Recognition of a Mut7-C RNase domain by a helical minibinder

A protein surface that mixes aromatic rings, exposed backbone and charged side chains poses a problem of competing demands. A partner must cover the nonpolar patches without crowding them, and must compensate the polar groups from which it strips water. The site considered here, on a bacterial Mut7-C RNase domain-containing protein, presented all of these features across helices, strands and loops.

The target sequence was: MKFVVDGMLGKLGRWLRFMGYDTVYFNTNKKMLLIRKAKQDGRIILTKDRKLSSENPEITVFLSGENTREQLSEVKKKLLLSPDPKKFFTICSLCNVKLEEKKKEEVKGLVPEYVYKTQDEFSQCPRCKRIYWKGTHWENINRVLSEI

The starting binder, 92 residues long, was: MKEFTIEEAQEFLNAMRKENEDYEMISLDHVIALGLAVKEGSPKDLFNIIMNMRAFIGKKELEEFIKFFAEYFEVDEKILRKQLDLLEKVSQ

In silico complex, binder last:
Amino acid sequence: MKFVVDGMLGKLGRWLRFMGYDTVYFNTNKKMLLIRKAKQDGRIILTKDRKLSSENPEITVFLSGENTREQLSEVKKKLLLSPDPKKFFTICSLCNVKLEEKKKEEVKGLVPEYVYKTQDEFSQCPRCKRIYWKGTHWENINRVLSEI
Amino acid sequence: MKEFTIEEAQEFLNAMRKENEDYEMISLDHVIALGLAVKEGSPKDLFNIIMNMRAFIGKKELEEFIKFFAEYFEVDEKILRKQLDLLEKVSQ
């Protein structure tokens, strides 16, 4: 399942990427461009625009939540999402590209020494080169999701 | 630098999380790595941890986190801000 979010839903888009969903931002005031992009890419539009949603019910989900936690709850409920912990942190939150697995020896000197000594699993964004480790971040996501 | 312990790092993180829920995405190991990089004077480790944190929270939230970290642990903010500026430059 792939998403497109408008500029008012930037934090939600980051959370969806953390959970492993291909999510793009499309910041336009021209609704027809947003609809065209979504249809072209096979994406569901997440929007706070009630008129856009009512006029395009097959490819939009209207979100009324005022904060990210409420919005996540609405998406989960309306789309019957079952977050899969195996997909967490498999997509770069900044570049929306698949992360590449890295062996521990490959990241020596590229992460803080404390991280290198205490973590065993690493991945890297091939575009921005950021290195990720999955330990406590996975636990943080699960905790937030359990509270909605 | 104020005494830097795991207990103080957890207290700082808890306080930040009460102020802004976005900091739920910052783990204790981020705070520990940041504090050790400052204590050991490692610009390389400072940059690497700050760069990683930026993947989890927005630019404004990261800048505020660093400001409060420096204040709480009595660190010269310029050391950390230099790495933020470098990150902005290489992210262009």

All structures and binding effects described below were predicted by computation, and none was measured.

The binder met the target mainly through its second, third and fourth helices. The second lay against the target's helical face, the third reached Y114 and W133, and the fourth ran from the loop at G109 to P112, past the strand at R130 to W133, and on to F18. Each variant was compared with its parent, the best design up to that point. Mutations always refer to the binder.

The variant combining I32L and I57G was predicted to be very harmful. In the third helix, leucine rested against target Y114 as isoleucine had, while loop position 57 only grazed target R14 with either residue. The contacts therefore did not explain the loss. Glycine may have loosened the loop, but neither mutation was tested alone.

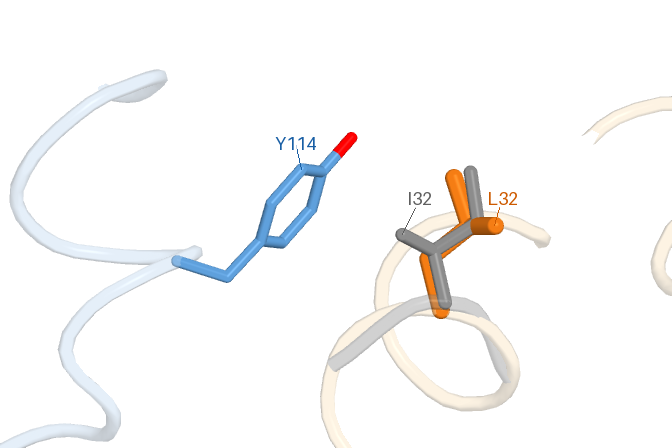
I32L beside target Y114, with the old side chain in gray, the new one in orange and target residues in blue. These views use one predicted model apiece and draw its polar contacts as dashes; only those that persist from model to model count as bonds in the text.

With H30Q, the modelled interface improved greatly. The histidine, in the third helix, had made only glancing contact with target W133 and H137, whereas glutamine lay against H137 and hydrogen-bonded to it. A flexible amide can donate or accept a hydrogen bond, and probably reached the target's ring more easily than another rigid ring could. Binder E21 also gained a hydrogen bond to the backbone of target T68, the backbone of binder M25 gained one to H137, and binder A55 settled against target L94. This variant became the parent.

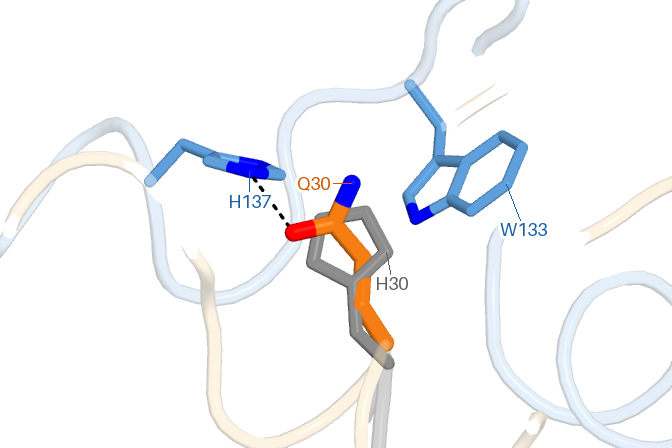
H30Q with target W133 and H137.

K44F together with N52H, both in the fourth helix, was expected to hurt. Phenylalanine covered target G109 and L110 but could not keep the lysine's hydrogen bond to the G109 backbone. Histidine stayed against target W133 but lost the asparagine's bond to the backbone of I131. Binder packing on target V111 and P112 also thinned. Either ring may have left a backbone group without a partner.

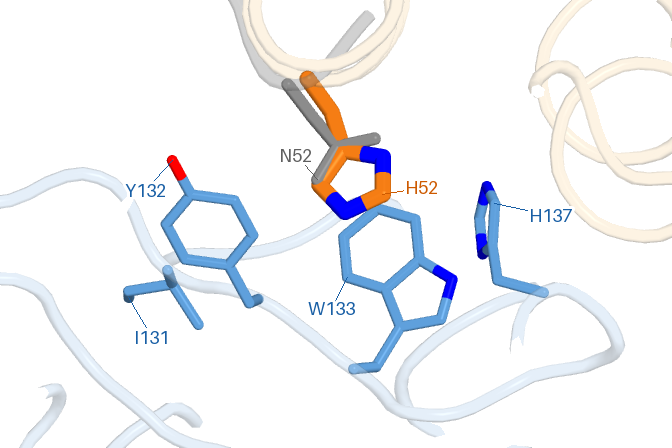
N52H with target I131, Y132, W133 and H137.

The pair L28P and N52A was likewise predicted to be harmful. At the start of the third helix, the backbone of L28 had hydrogen-bonded to target T136; proline, which has no amide hydrogen, scarcely reached that residue. Alanine at 52 still touched target W133 but could not bond to I131. The loss of either hydrogen bond could have accounted for the result.

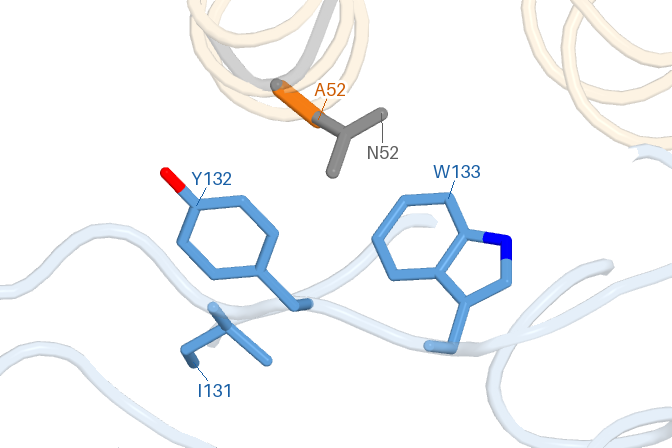
N52A with target I131, Y132 and W133.

The modelled interface deteriorated sharply with E24S and D45L. In the second helix, serine gave up the glutamate's salt bridge to target R143, leaving a backbone hydrogen bond to N140. In the fourth, leucine spread over target L110, V111 and P112 but lost the aspartate's bond to the backbone of E113. Hydrogen bonds from the binder to target T68 and T136 disappeared too. The added nonpolar contact apparently did not repay the polar losses.

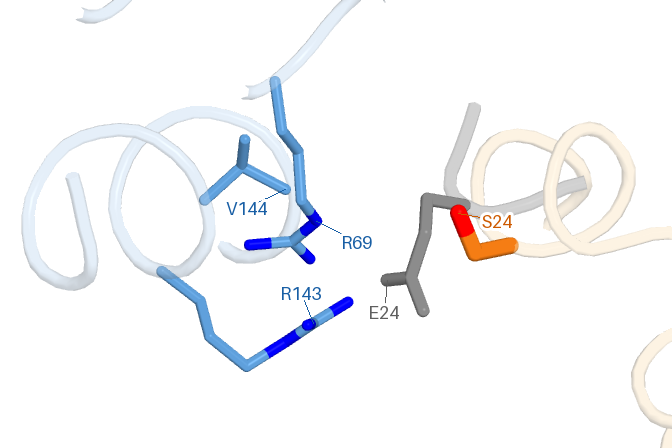
E24S with target R69, R143 and V144.

I26H with F56A was expected to hurt badly. Binder F56, at the end of the fourth helix, had nestled among target F18, F89, Y132 and H137, and alanine reached only F18. Histidine at loop position 26, previously almost out of contact, gained a backbone hydrogen bond to target N140, while binder Q30 no longer packed against H137. Emptying the aromatic pocket was the likelier cause, although the mutations were not separated.

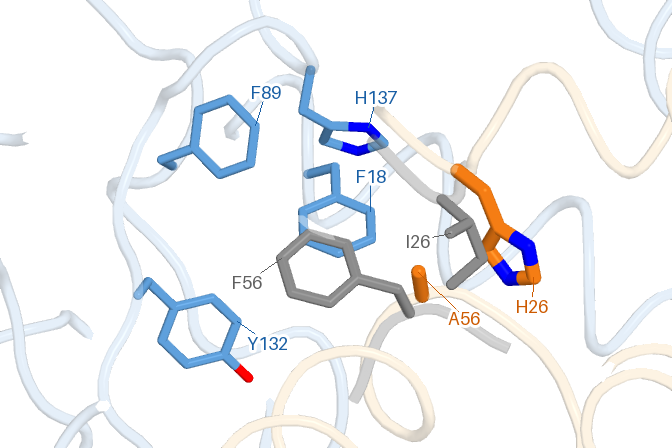
F56A and I26H with target F18, F89, Y132 and H137.

L87I was predicted to be harmless, with no appreciable gain. This sixth-helix position only brushed target R130 before and after, so exchanging one isomer for another altered little.

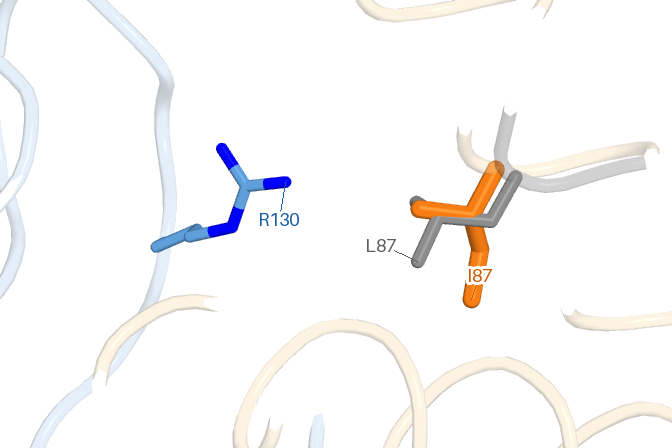
L87I near target R130.

Combining A33V with I49F made the modelled interface deteriorate severely. Valine, in the third helix, kept the alanine's contact with target P112. In the fourth helix, however, isoleucine had fitted against P112 and W133, and phenylalanine found no stable contact. Binder K44 also came away from target G109. Both mutations added bulk near the same proline, which suggested crowding.

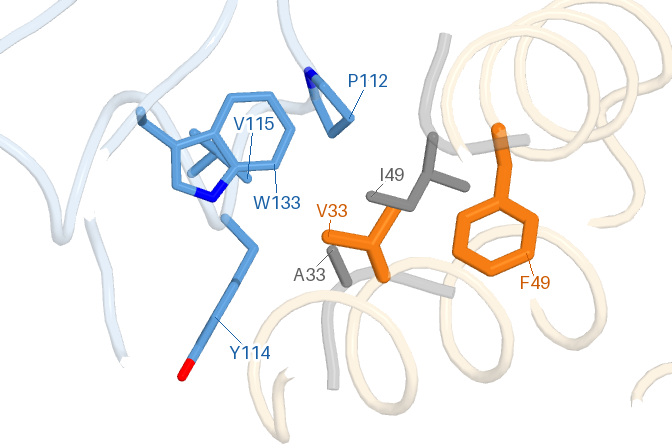
A33V and I49F with target P112, Y114, V115 and W133.

D29T left the modelled interface about as good as the parent's. The aspartate, in the third helix, had hydrogen-bonded to target W133 and T136 and lain against G135; threonine instead leaned on Y114. Binder S27 and L28 also lost contacts with T136, and binder E21 traded its bond to target T68 for a salt bridge with R69. The new contacts may have offset the losses, or those exposed hydrogen bonds may have been worth little. The parent was retained.

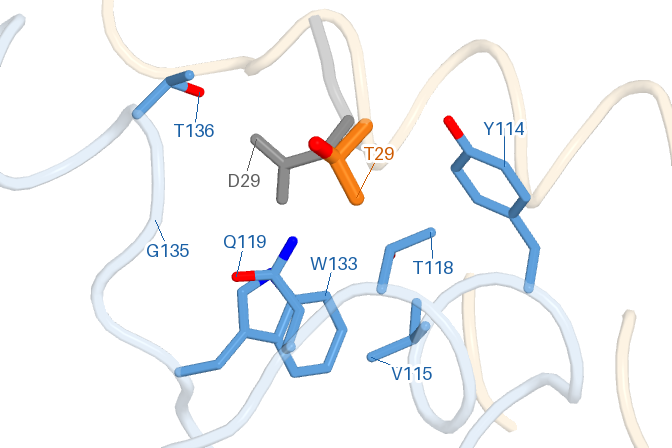
D29T with nearby target residues, including Y114, W133, G135 and T136.

K44R on its own was expected neither to help nor to hurt. Arginine, another long, positively charged donor, reproduced both the packing on target G109 and the hydrogen bond to its backbone.

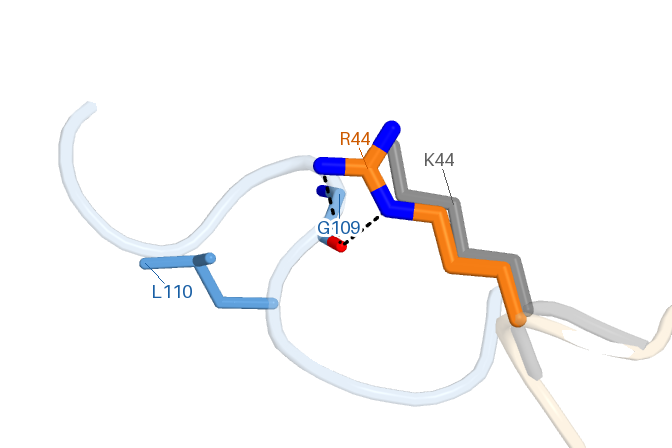
K44R with target G109 and L110.

A variant carrying M25F and I49V was predicted to be harmful. In the second helix, phenylalanine occupied the methionine's patch of target W15, F18 and I141, though the backbone bond to H137 was lost. Valine at 49, a carbon smaller than isoleucine, left target W133 and hardly reached P112. Since both larger and smaller replacements had lost contact, isoleucine seemed well sized for this space, but its share of the outcome remained uncertain.

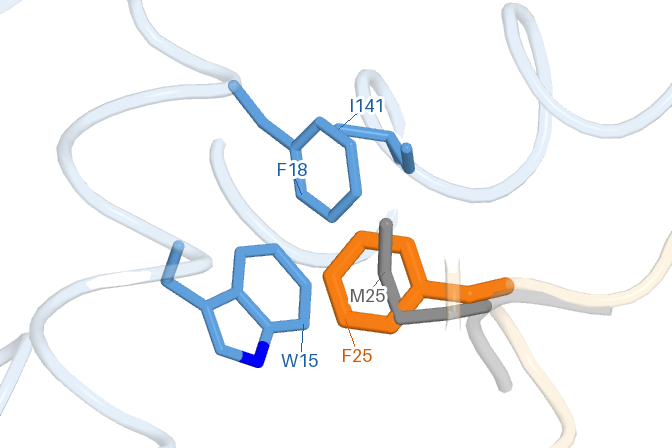
M25F with target W15, F18 and I141.

When K44R was accompanied by D45E, the modelled interface deteriorated. Glutamate packed against target V111 and P112 but lost the hydrogen bond to the E113 backbone, and placed its negative charge near that of E113. Arginine now only skimmed target G109 and L110, and binder N48 slipped off V111 and P112. Because K44R alone had been neutral, the longer acid was the probable cause, perhaps in concert with the arginine.

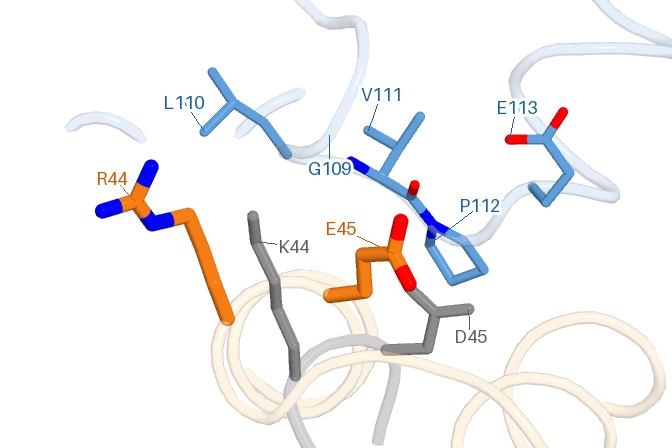
D45E and K44R with the target segment from G109 to E113.

R54A was predicted to be harmless but no improvement. The arginine, in the fourth helix, had been only marginally in touch with target L94 and R130, and alanine still grazed L94. There was little interaction to lose.

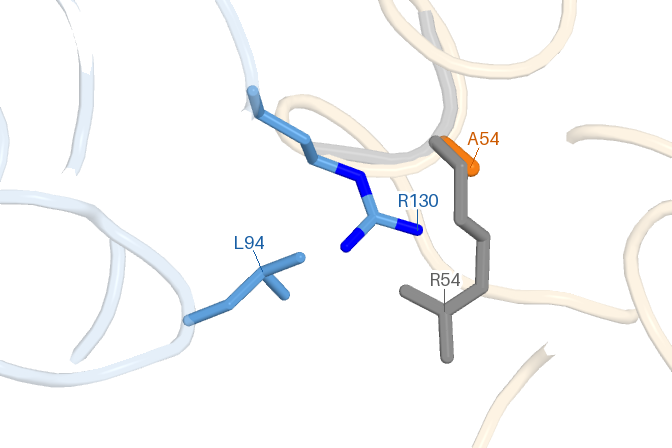
R54A with target L94 and R130.

M25E paired with L36W was expected to hurt. Glutamate formed a salt bridge with target R14 and a hydrogen bond to W15, and still lay on W15 and F18, but it lost I141 and the backbone bond to H137. Tryptophan, in the third helix, packed on target Y114 as leucine had. Desolvating a carboxylate in a nonpolar patch may have cost more than the new bonds returned, though the bulky tryptophan could also have contributed.

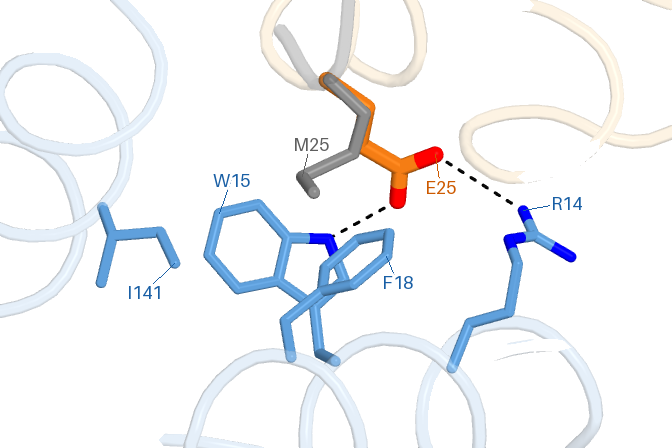
M25E with target R14, W15, F18 and I141.

The single mutation A33M was predicted to be very harmful. Alanine had sat against target P112, whereas with methionine the binder could not be placed reliably, so no new contacts could be described. The simplest inference, consistent with the earlier variant containing A33V, was that this close approach left little room for a larger side chain.

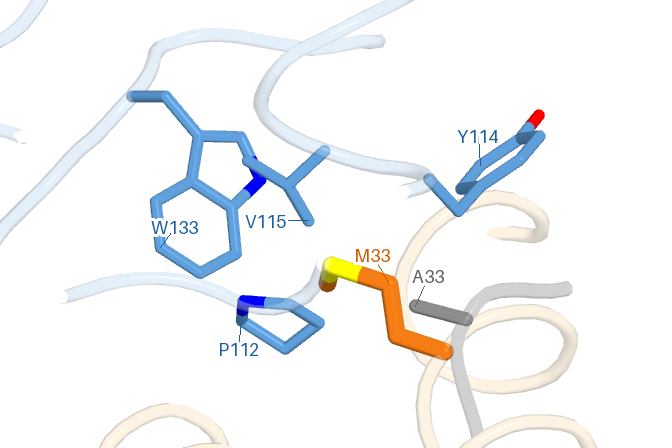
A33M with target P112, Y114, V115 and W133.

The modelled interface also deteriorated with S27T and N52H. Threonine, in the loop before the third helix, kept the serine's packing on target T136 and H137, although binder L28 and D29 lost hydrogen bonds to T136. Histidine again failed to bond to the I131 backbone, and the backbone of binder M51 let go of target R130. Every replacement of N52 had lost the I131 bond and fared worse, which pointed to the asparagine's importance, though each had come with a second mutation.

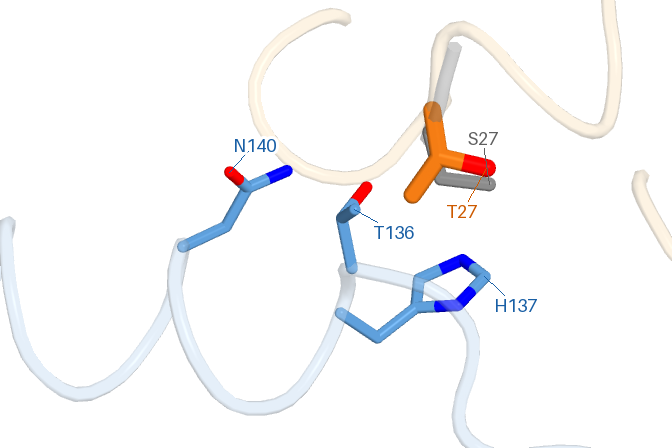
S27T with target T136, H137 and N140.

N48L with M51F, both in the fourth helix, was predicted to be helpful. Leucine met the same target residues as asparagine, L110, V111 and P112. Phenylalanine retained the methionine's packing on target R130 and its backbone hydrogen bond to that residue. With the partners unchanged, the gain plausibly came from better chemical matching: leucine put hydrocarbon against a nonpolar loop, and an aromatic face suits an arginine. Neither could be credited alone. The backbone bond from binder M25 to target H137 was lost, yet the variant became the new parent.

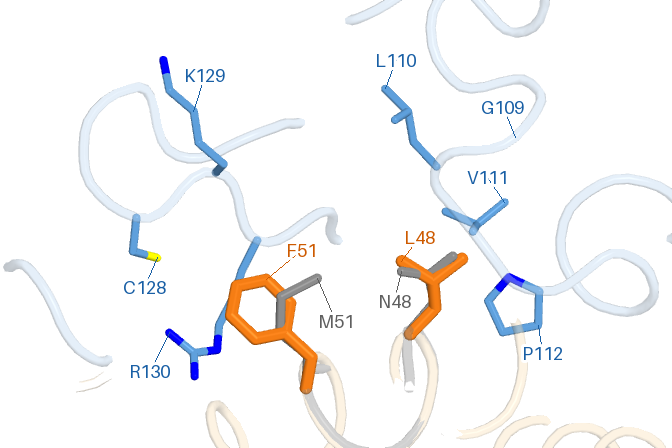
N48L and M51F with nearby target residues, including L110, V111, P112 and R130.

L86K was expected to make no real difference. Neither residue at this sixth-helix position held a contact with the target. The bond from binder M25 to target H137 returned, and binder R54 was no longer near the like charge of target R14, but these shifts brought no evident benefit and the parent stood.

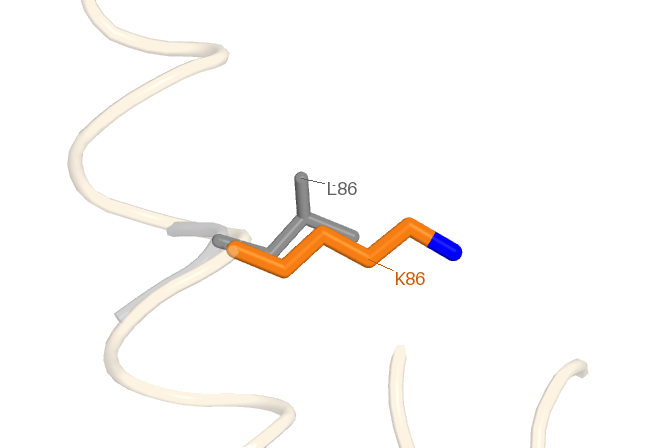
L86K, with no target residue close enough to be drawn.

A15E was predicted to be harmless, without offering an advantage. The position, in the first helix, had no lasting contact with the target, and the added carboxylate found no partner there. It was not carried forward.

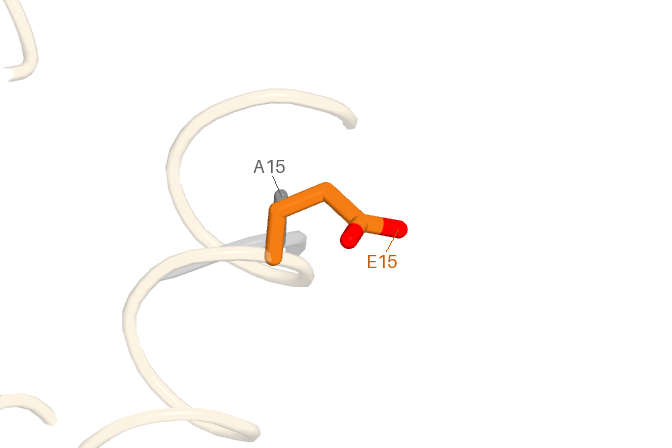
A15E, with no target residue near enough to be shown.

The best design overall carried H30Q, N48L and M51F. Its interface was modelled with confidence and was predicted to be far better than the starting one. Its sequence was: MKEFTIEEAQEFLNAMRKENEDYEMISLDQVIALGLAVKEGSPKDLFLIIFNMRAFIGKKELEEFIKFFAEYFEVDEKILRKQLDLLEKVSQ

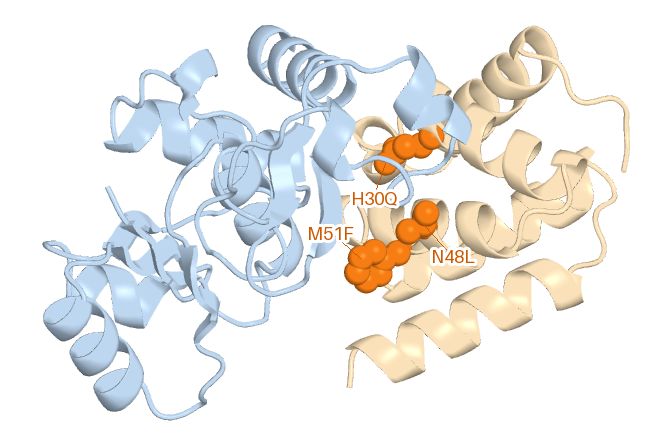
The final complex, with the target in pale blue, the binder in pale orange and the side chains that differ from the start as orange spheres.

The predictions favored a binder that matched each patch of the target in both size and polarity. The clearest preferences, from single mutations, were for glutamine at binder position 30, beside target H137, and a small residue at 33, against target P112. Paired mutations supported nonpolar side chains at 48 and 51, with leucine on the L110 to P112 loop and phenylalanine on R130. They also argued, less directly, for keeping binder F56 in the pocket of target F18, F89, Y132 and H137, binder M25 on target W15, F18 and I141, and binder I49 against target P112 and W133.

Around these contacts, the predictions favored polar groups able to pair with the target's exposed backbone: lysine or arginine at 44 for G109, aspartate at 45 for E113, and asparagine at 52 for I131. Glutamate at 24, opposite target R143, also appeared worth keeping. The substitutions tried at 15, 29, 54, 86 and 87 mattered little. The changes to avoid, on this computed evidence, were extra bulk at 33 or 49, a charge at 25, a longer acid at 45, a truncated side chain at 49 or 56, and the loss of hydrogen bonds to the backbone of target E113 and I131.